Interviewer: The target is an ANTAR domain-containing protein from Actinomycetes: MGTSSELNGVLSERHVIAIAVGMLMQRCKLRRIDATRRLTQVATVSKVSMFDAASLLIDTHPRPLRPEYN

The starting antibody Fv is: VH: QVQLVQSGAEVKKPGASVKVSCKGSGYTFTDDYMHWVRQAPGQRLEWIGEIDPGDGSTRYNQKFKGRVTLTVDISASTAYMELSSLRSEDTAVYYCARYFLLRGAFDIWGQGTLVTVSS VL: DVVMTQSPLSLPVTPGEPASISCRSSQSLKSKNGNNKLNWYLQKPGQSPQLLIYGGKHLFSGVPDRFSGSGSGTDFTLKISRVEAEDVGVYYCMQNLHLPWTFGQGTKVEIK

Predicted complex (target, then binder):
Amino acid sequence: MGTSSELNGVLSERHVIAIAVGMLMQRCKLRRIDATRRLTQVATVSKVSMFDAASLLIDTHPRPLRPEYN
Amino acid sequence: QVQLVQSGAEVKKPGASVKVSCKGSGYTFTDDYMHWVRQAPGQRLEWIGEIDPGDGSTRYNQKFKGRVTLTVDISASTAYMELSSLRSEDTAVYYCARYFLLRGAFDIWGQGTLVTVSS
Amino acid sequence: DVVMTQSPLSLPVTPGEPASISCRSSQSLKSKNGNNKLNWYLQKPGQSPQLLIYGGKHLFSGVPDRFSGSGSGTDFTLKISRVEAEDVGVYYCMQNLHLPWTFGQGTKVEIK
């Protein structure tokens, strides 16, 4: 059986960005707009997309998050 | 300016304990994890462990299990590393380093604290 | 523990020459999301380490663009296009995917 269905359970780009923003909101006690600005600033300085910046933040978190758990 | 400033050099005898402090300034202390890394003379850097200043949770390199304790004082924006049952091979420079979650790297390091263990 | 192996361990260079440092890991450093958890640090004589490259290839703020990082999985390279006198010191790769986090042996870059 193919494994591509399990990989397609990976979140959409918009959802990944939202998870990363939520992580920043929770950890840094920020409003959504301020957390979004912080992620945008890092993406701009790093010359990557919002999705790439969000993906990296999720990877560096000590424990992976999933939508149903948060 | 984001800074980590560590306590001064220590000379200890085998069997003693040492507690090194690391004061952060110029950033929100609880935003990022604090890590500790050491470097013995002529040796590579060695990761000791991490602490989340937000809730005090820790992860340790198993090499140091039972001998190292990481703590924070949030009100003083200060992290501490205590290493007990010191041996001569614990002689090293001990660094604190901020792990910047948005980049996944140690972007700010303390100046280092030399701990010398000799009889 | 993941073993990080750097090559060469000593790298004498003439100013203006390129330099290349290899770092190999005993396990893949690629996360489930495809990001490489590999950083490069420079420790200049008498100083604390400083960040150069994170995520295998991303240049840290304020680091000159003569530095670049490449590679994926288990094989990574740091390049300096034109070495300057201020670039002398010991270069370390570090992995932050597998506990405990581990460093390479270091590559001492010096002017010959």
């Amino acid at each position: 059986m193919g494994t591509s269905s399990e990989l397609n359970g990976v979140l959409s780009e918009r959802h990944v960005i939202a998870i990363a923003v939520g992580m920043l909101m929770q950890r840094c006690k920020l409003r959504r707009i301020d957390a979004t600005r912080r992620l945008t600033q890092v993406a701009t300085v790093s010359k990557v997309s919002m999705f790439d910046a969000a993906s990296l933040l999720i990877d560096t978190h000590p424990r992976p998050l999933r939508p149903e758990y948060n | 300016q984001v800074q980590l400033v560590q306590s001064g050099a220590e000379v200890k005898k085998p069997g003693a304990s040492v507690k090194v402090s690391c004061k952060g300034s110029g950033y929100t202390f609880t935003d990022d994890y604090m890590h500790w890394v050491r470097q013995a003379p002529g040796q590579r850097l060695e990761w000791i462990g991490e602490i989340d200043p937000g809730d005090g949770s820790t992860r340790y390199n198993q090499k140091f299990k039972g001998r190292v304790t990481l703590t924070v004082d949030i009100s003083a924006s200060t992290a501490y590393m205590e290493l007990s049952s010191l041996r001569s091979e614990d002689t090293a420079v001990y660094y604190c380093a901020r792990y910047f979650l948005l980049r996944g790297a140690f972007d700010i390091w303390g100046q280092g604290t030399l701990v010398t263990v000799s009889s | 523990d993941v073993v990080m192996t750097q090559s060469p361990l000593s790298l004498p260079v003439t100013p203006g020459e390129p330099a290349s440092i290899s770092c190999r890991s005993s396990q893949s450093l690629k996360s489930k999301n495809g990001n490489n958890k590999l950083n490069w640090y420079l420790q200049k004589p008498g100083q604390s380490p400083q960040l150069l490259i994170y995520g295998g290839k991303h240049l840290f703020s304020g680091v000159p663009d003569r530095f670049s990082g490449s590679g994926s999985g288990t094989d990574f390279t740091l390049k300096i296009s034109r070495v300057e006198a201020e670039d002398v010191g010991v270069y370390y790769c570090m992995q932050n995917l597998h506990l405990p986090w581990t460093f390479g042996q270091g590559t001492k870059v010096e002017i010959k």

Designer: Every structure and binding effect here is a computational prediction, with no experimental measurement behind it.

Interviewer: The first round is L:His58→Phe, in CDR-L2, where histidine only grazes Val48. H: and L: mark the antibody's sequentially numbered heavy and light chains, and unprefixed residues are the target's. Does the binder become less sticky?

Designer: No, it is predicted to become stickier, and the change is kept. Phenylalanine rests against both Val48 and Leu56. Its nonpolar ring probably suits this greasy patch better than polar histidine.

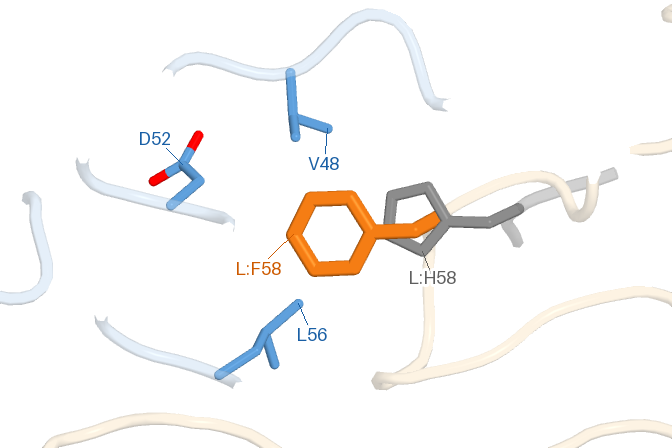
L:His58→Phe, with the old side chain gray, the new one orange, and the target's Val48, Asp52 and Leu56 blue. These views use one predicted model apiece and draw its polar contacts as dashes; the discussion ignores those that don't recur across predictions.

Interviewer: Next come H:Arg59→Phe and L:Asn35→Tyr. The arginine brushes Pro62, while the asparagine hydrogen-bonds to Ser55 and Asp59 and touches Leu56. Does the binder hold on any differently?

Designer: Yes, its modelled hold is weaker than that of the best design so far. H:Phe59 finds no stable contact. L:Tyr35 bonds to Asp52 and lies against Ser55 and Leu56, but gives up the asparagine's hydrogen bonds, which may be a poor trade.

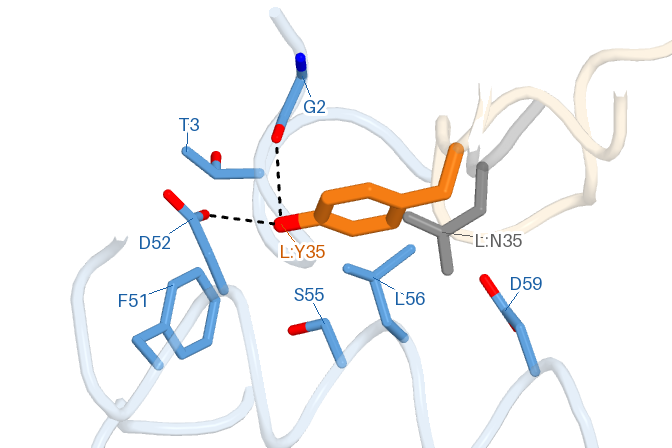
L:Asn35→Tyr, with target residues including Asp52, Ser55, Leu56 and Asp59.

Interviewer: Consider H:Asp52→Tyr with L:Ser31→Glu. The aspartate forms a salt bridge with Arg27, and the serine hydrogen-bonds to Asp59. Is affinity likely to rise or fall?

Designer: It is predicted to fall sharply. The variant cannot be placed reliably on the target, so its contacts are unknown. Removing a salt bridge and putting an acid beside Asp59 could both hurt.

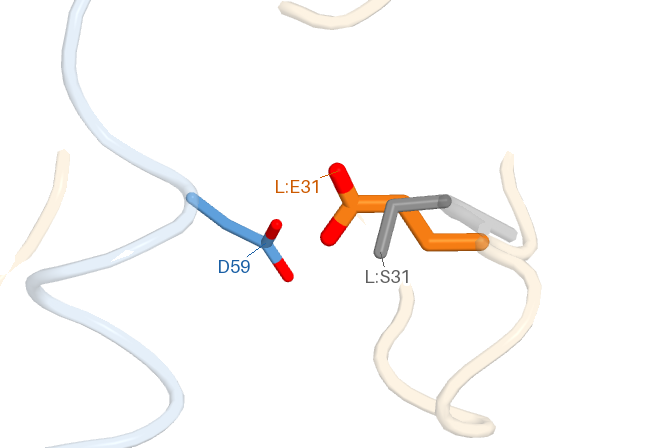
L:Ser31→Glu near the target's Asp59, with the variant laid onto the earlier design's pose.

Interviewer: In CDR-H3, take H:Leu102→Phe and H:Arg103→Leu. The leucine sits against Leu24, Val42 and Leu57, and the arginine against Val42. Does this variant retain less affinity?

Designer: No, it is predicted to have more, and both changes carry forward. H:Phe102 keeps the leucine's partners and adds Arg38 and Leu39. H:Leu103 only skims Ser46 and Thr60, and L:Tyr54 loses its bond to Ser46. The ring plausibly fills the hydrophobic pocket between the helices better, though this round doesn't separate the changes.

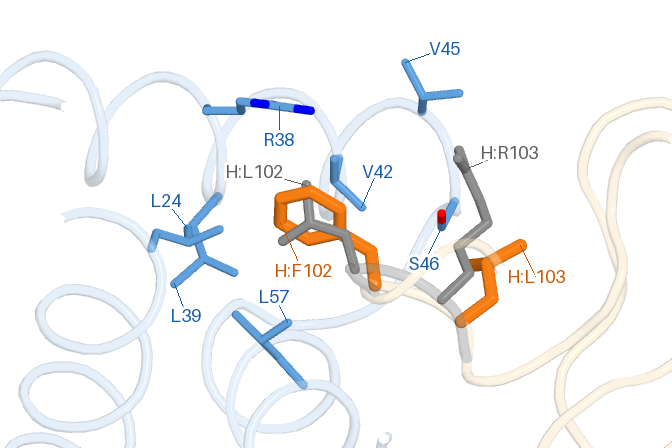
H:Leu102→Phe and H:Arg103→Leu, with target residues including Leu24, Arg38, Leu39, Val42 and Leu57.

Interviewer: Now H:Thr30→Trp and L:Leu59→Ser. The threonine's backbone bonds to Arg27, and the leucine has no lasting target contact. Is the binder less sticky?

Designer: Yes, less sticky in the prediction. The backbone bond survives and L:Ser59 stays out of contact, but H:Tyr33 and H:Glu50 lose hydrogen bonds to His61. Contacts at the changed positions don't explain the decline.

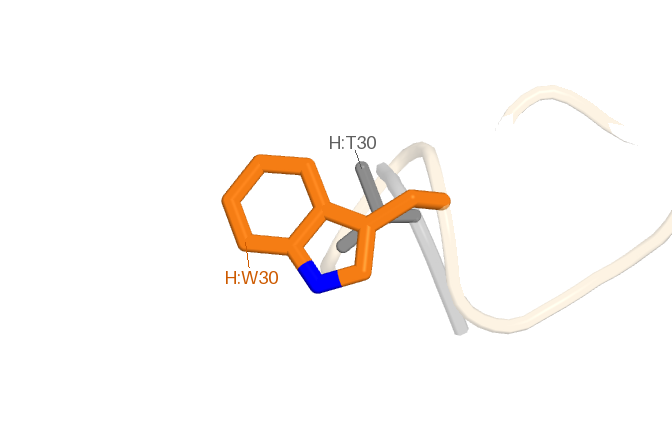
H:Thr30→Trp, with no target residue close enough to be drawn.

Interviewer: What about H:Phe102→Gly with L:Phe58→Tyr? One ring occupies the pocket, and the other covers Val48 and Leu56. Does the hold change?

Designer: Yes, the predicted hold is far weaker. Glycine scarcely reaches Val42 and Leu57, while L:Tyr58 keeps both partners. An emptied pocket is the likelier cause, but the tyrosine may contribute.

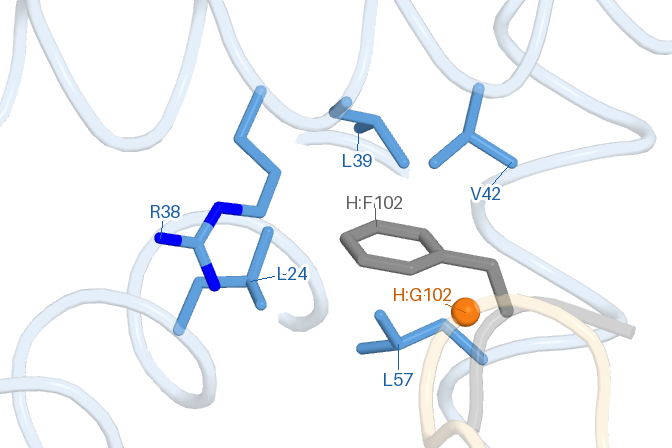
H:Phe102→Gly, with the target's Leu24, Arg38, Leu39, Val42 and Leu57.

Interviewer: Assess L:Asn33→Asp with L:Leu59→Asn. L:Asn33 lies against Asp59 and hydrogen-bonds to it, while the leucine has no steady partner. Is a gain or a loss likely?

Designer: A loss of affinity is expected. L:Asn59 makes no lasting contact, and L:Asp33 puts a negative charge beside the target's Asp59, probably replacing a hydrogen bond with repulsion.

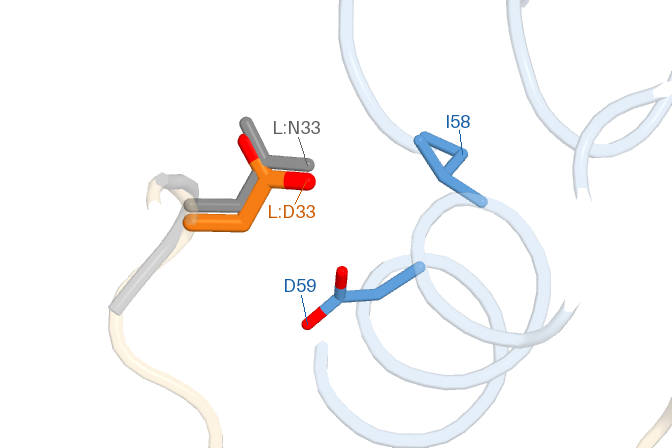
L:Asn33→Asp, with the target's Ile58 and Asp59.

Interviewer: Then H:Arg59→Asn and H:Tyr99→Phe. In the best design so far, the arginine touches and bonds to His61, and the tyrosine leans on Thr60 and bonds to its backbone. Is less affinity retained?

Designer: No, computed affinity is about the same, so neither change is adopted. H:Asn59 leaves the target, and H:Phe99 touches Thr60 and His61 without the hydrogen bond. The ring's added contact may offset the lost bonds.

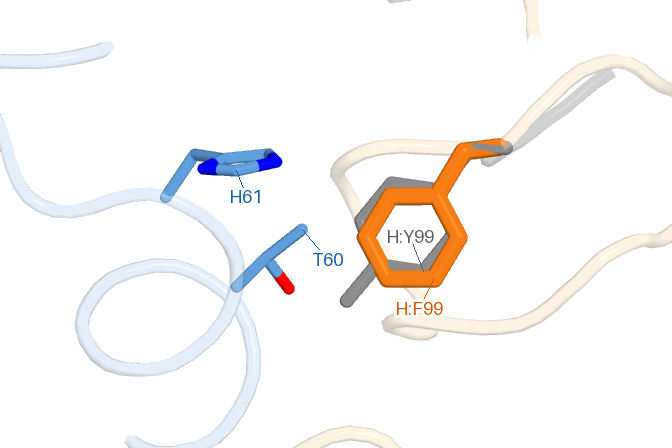
H:Tyr99→Phe, with the target's Thr60 and His61.

Interviewer: This round pairs H:Tyr99→Ser with H:Leu101→Ile. Both old side chains touch Thr60, and the leucine also meets Arg27 and bonds to Thr60 through its own backbone. Does stickiness drop?

Designer: Yes, the predicted drop is large. H:Ser99 loses contact, and H:Ile101 keeps the backbone bond but settles against Leu57. H:Tyr33 and H:Glu50 also lose their bonds to His61, suggesting that the pair loosens the whole area around Thr60 and His61.

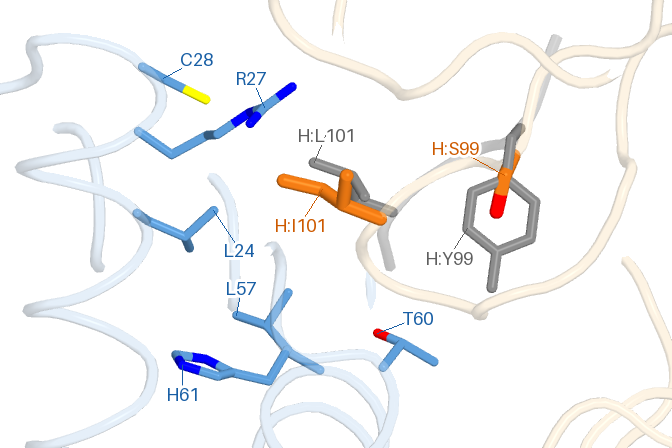
H:Leu101→Ile and H:Tyr99→Ser, with target residues including Arg27, Leu57, Thr60 and His61.

Interviewer: Suppose we swap in H:Gly54→Gln and L:Asn33→Leu. The glycine has no stable contact, and the asparagine bonds to Asp59. Does the binder hold on differently?

Designer: Yes, it is predicted to hold on better, and this becomes the best design so far. H:Gln54 lies along Arg27 and bonds to its backbone. L:Leu33 trades a hydrogen bond for packing against Ile58 as well as Asp59, and the backbone of H:Gly104 gains a bond to Thr60. Either new side chain could be helping by extending the interface.

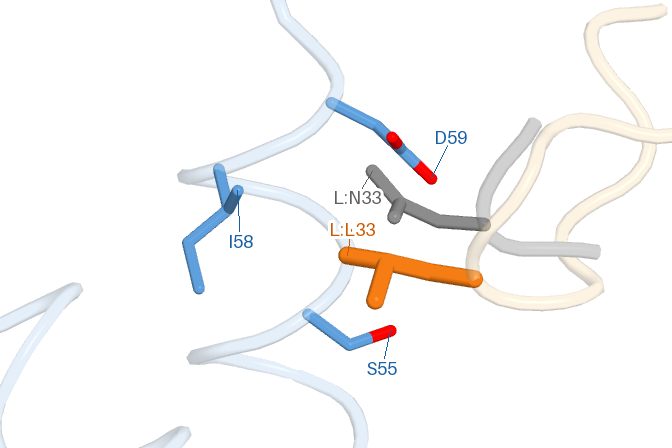
L:Asn33→Leu, with the target's Ser55, Ile58 and Asp59.

Interviewer: Take H:Tyr99→Phe with L:Tyr54→Phe. The first tyrosine bonds to Thr60's backbone, and the second, in the framework, rests on Leu56. Would affinity be gained or lost?

Designer: Lost, by the prediction. Both rings keep their partners, but the bonds to Thr60 from H:Tyr99 and H:Gly104 disappear. That may matter, although H:Tyr99→Phe was tolerated in another pairing, so it can't simply take the blame.

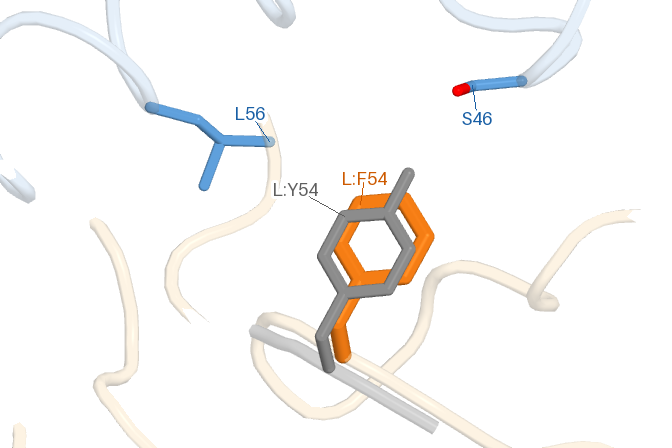
L:Tyr54→Phe, with the target's Ser46 and Leu56.

Interviewer: Next are H:Thr58→Ile and H:Leu101→Tyr. The threonine has no steady partner, while the leucine now touches Arg27 and Leu57 and has its backbone bond to Thr60. Does the variant retain less affinity?

Designer: No, it is expected to retain about the same, and the best design so far stands. H:Ile58 stays clear of the target. H:Tyr101 keeps the leucine's contacts and adds Leu24, so there seems to be room for a ring, without clear benefit.

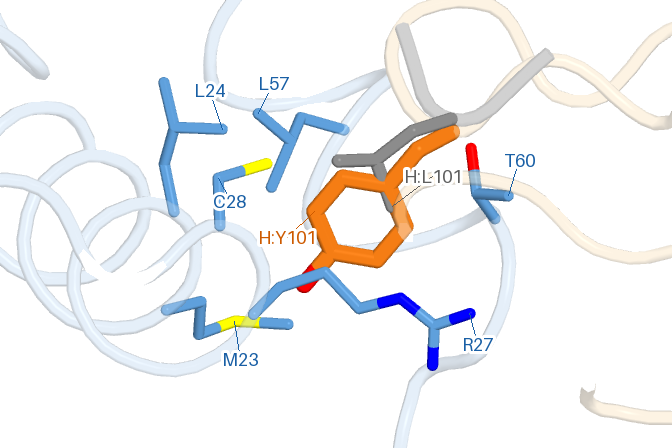
H:Leu101→Tyr, with target residues including Leu24, Arg27, Leu57 and Thr60.

Interviewer: How about H:Phe102→Leu and L:Leu99→Arg? The phenylalanine sits in the pocket, and L:Leu99, in CDR-L3, makes no lasting contact. Is the binder less sticky?

Designer: Yes, far less sticky as modelled. H:Leu102 misses Leu39, L:Arg99 just brushes Pro62, and the antibody shifts on the target. Poorer pocket filling and the long, charged arginine may both contribute.

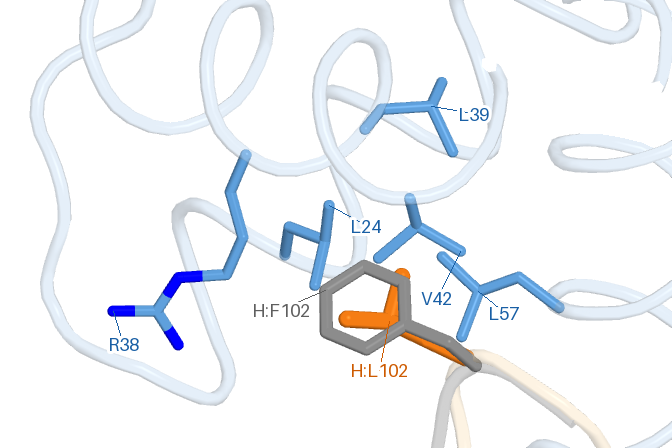
H:Phe102→Leu, with the target's Leu24, Arg38, Leu39, Val42 and Leu57.

Interviewer: And H:Phe102→Ile alone, replacing the ring that meets Leu24, Arg38, Leu39, Val42 and Leu57? Is the hold any different?

Designer: Yes, the computed hold weakens. Isoleucine keeps Leu24, Arg38 and Val42 but loses Leu39 and Leu57. This isolates the position and suggests that being hydrophobic isn't enough without the ring's reach.

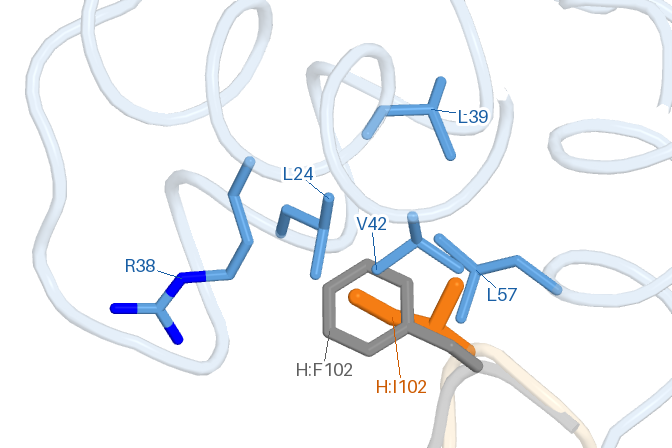
H:Phe102→Ile, with the target's Leu24, Arg38, Leu39, Val42 and Leu57.

Interviewer: Assess H:Phe102→Ser with L:Phe58→Tyr. The first ring spans the pocket, and the second now touches Val48, Asp52 and Leu56. Is affinity likely to rise or fall?

Designer: A large fall is predicted. Serine touches only Val42, and L:Tyr58 loses Asp52. A small polar residue probably suits the greasy pocket poorly, though the tyrosine's share is unknown.

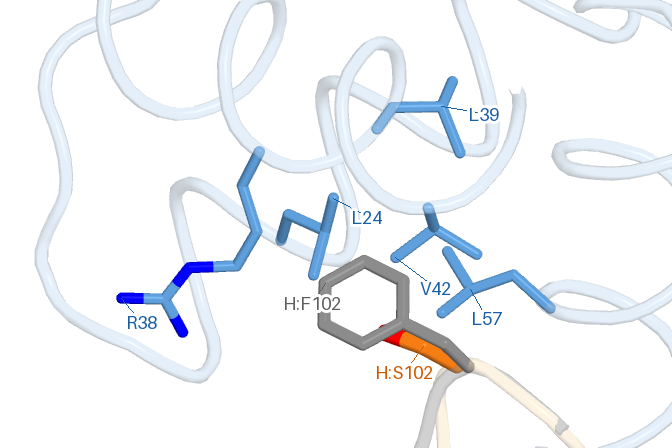
H:Phe102→Ser, with the target's Leu24, Arg38, Leu39, Val42 and Leu57.

Interviewer: At that same pocket and patch, try H:Phe102→Pro with L:Phe58→Trp. Is less affinity retained?

Designer: Yes, less is predicted. Proline reaches only Val42, while tryptophan keeps Val48, Asp52 and Leu56, so the underfilled pocket is again the likely cause. The contacts don't clearly explain why this loss is milder than with the glycine or serine pairs.

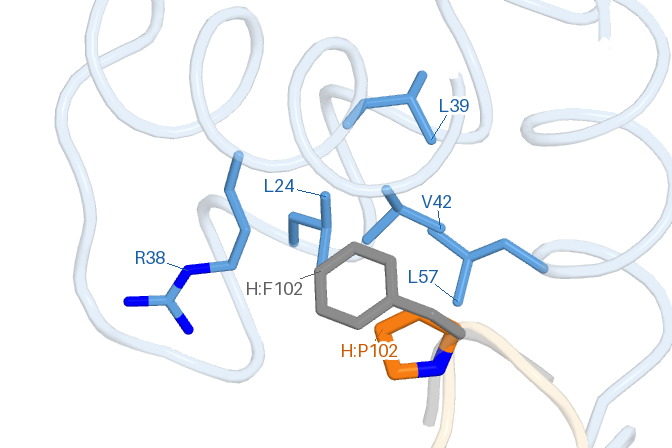
H:Phe102→Pro, with the target's Leu24, Arg38, Leu39, Val42 and Leu57.

Interviewer: Which design is best overall?

Designer: The one combining L:His58→Phe, H:Leu102→Phe, H:Arg103→Leu, H:Gly54→Gln and L:Asn33→Leu. It is predicted to bind far better than the start, and its interface is modelled with confidence.

Its sequence is: VH: QVQLVQSGAEVKKPGASVKVSCKGSGYTFTDDYMHWVRQAPGQRLEWIGEIDPQDGSTRYNQKFKGRVTLTVDISASTAYMELSSLRSEDTAVYYCARYFLFLGAFDIWGQGTLVTVSS VL: DVVMTQSPLSLPVTPGEPASISCRSSQSLKSKLGNNKLNWYLQKPGQSPQLLIYGGKFLFSGVPDRFSGSGSGTDFTLKISRVEAEDVGVYYCMQNLHLPWTFGQGTKVEIK

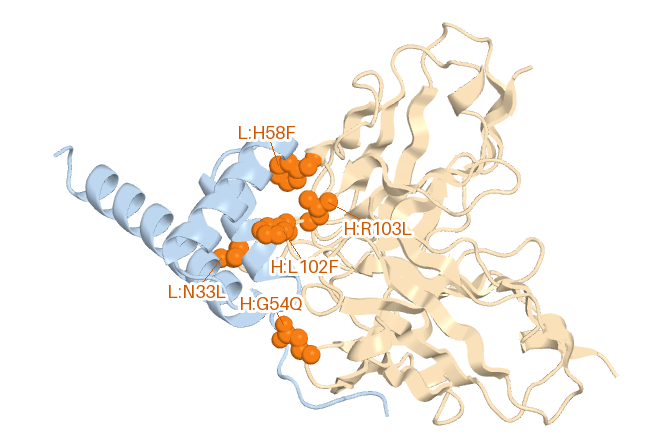
The whole final complex, with the target pale blue, the binder pale orange, and side chains that differ from the start as orange spheres.

Interviewer: What does this target want from a binder?

Designer: The predictions favor two aromatic anchors, each supported by a single-change round. H:Phe102 fills the pocket formed by Leu24, Arg38, Leu39, Val42 and Leu57, and L:Phe58 covers Val48 and Leu56.

Around them, they favor matched polar partners, though that evidence comes from paired changes and modelled contacts. The acids H:Asp52 and H:Asp31 meet Arg27 and Arg38, and H:Gln54 reaches Arg27's backbone. L:Ser31, L:Asn35 and L:Lys37 donate hydrogen bonds to Asp59, with nonpolar L:Leu33 beside Ile58. A ring at H:99 and leucine or tyrosine at H:101 suit the area around Thr60, while H:Tyr33 and H:Glu50 engage His61.

They argue against smaller side chains at H:102, acids near Asp59, and combinations that remove the Arg27 salt bridge, the hydrogen bonds of L:Asn35 or the ring at H:99.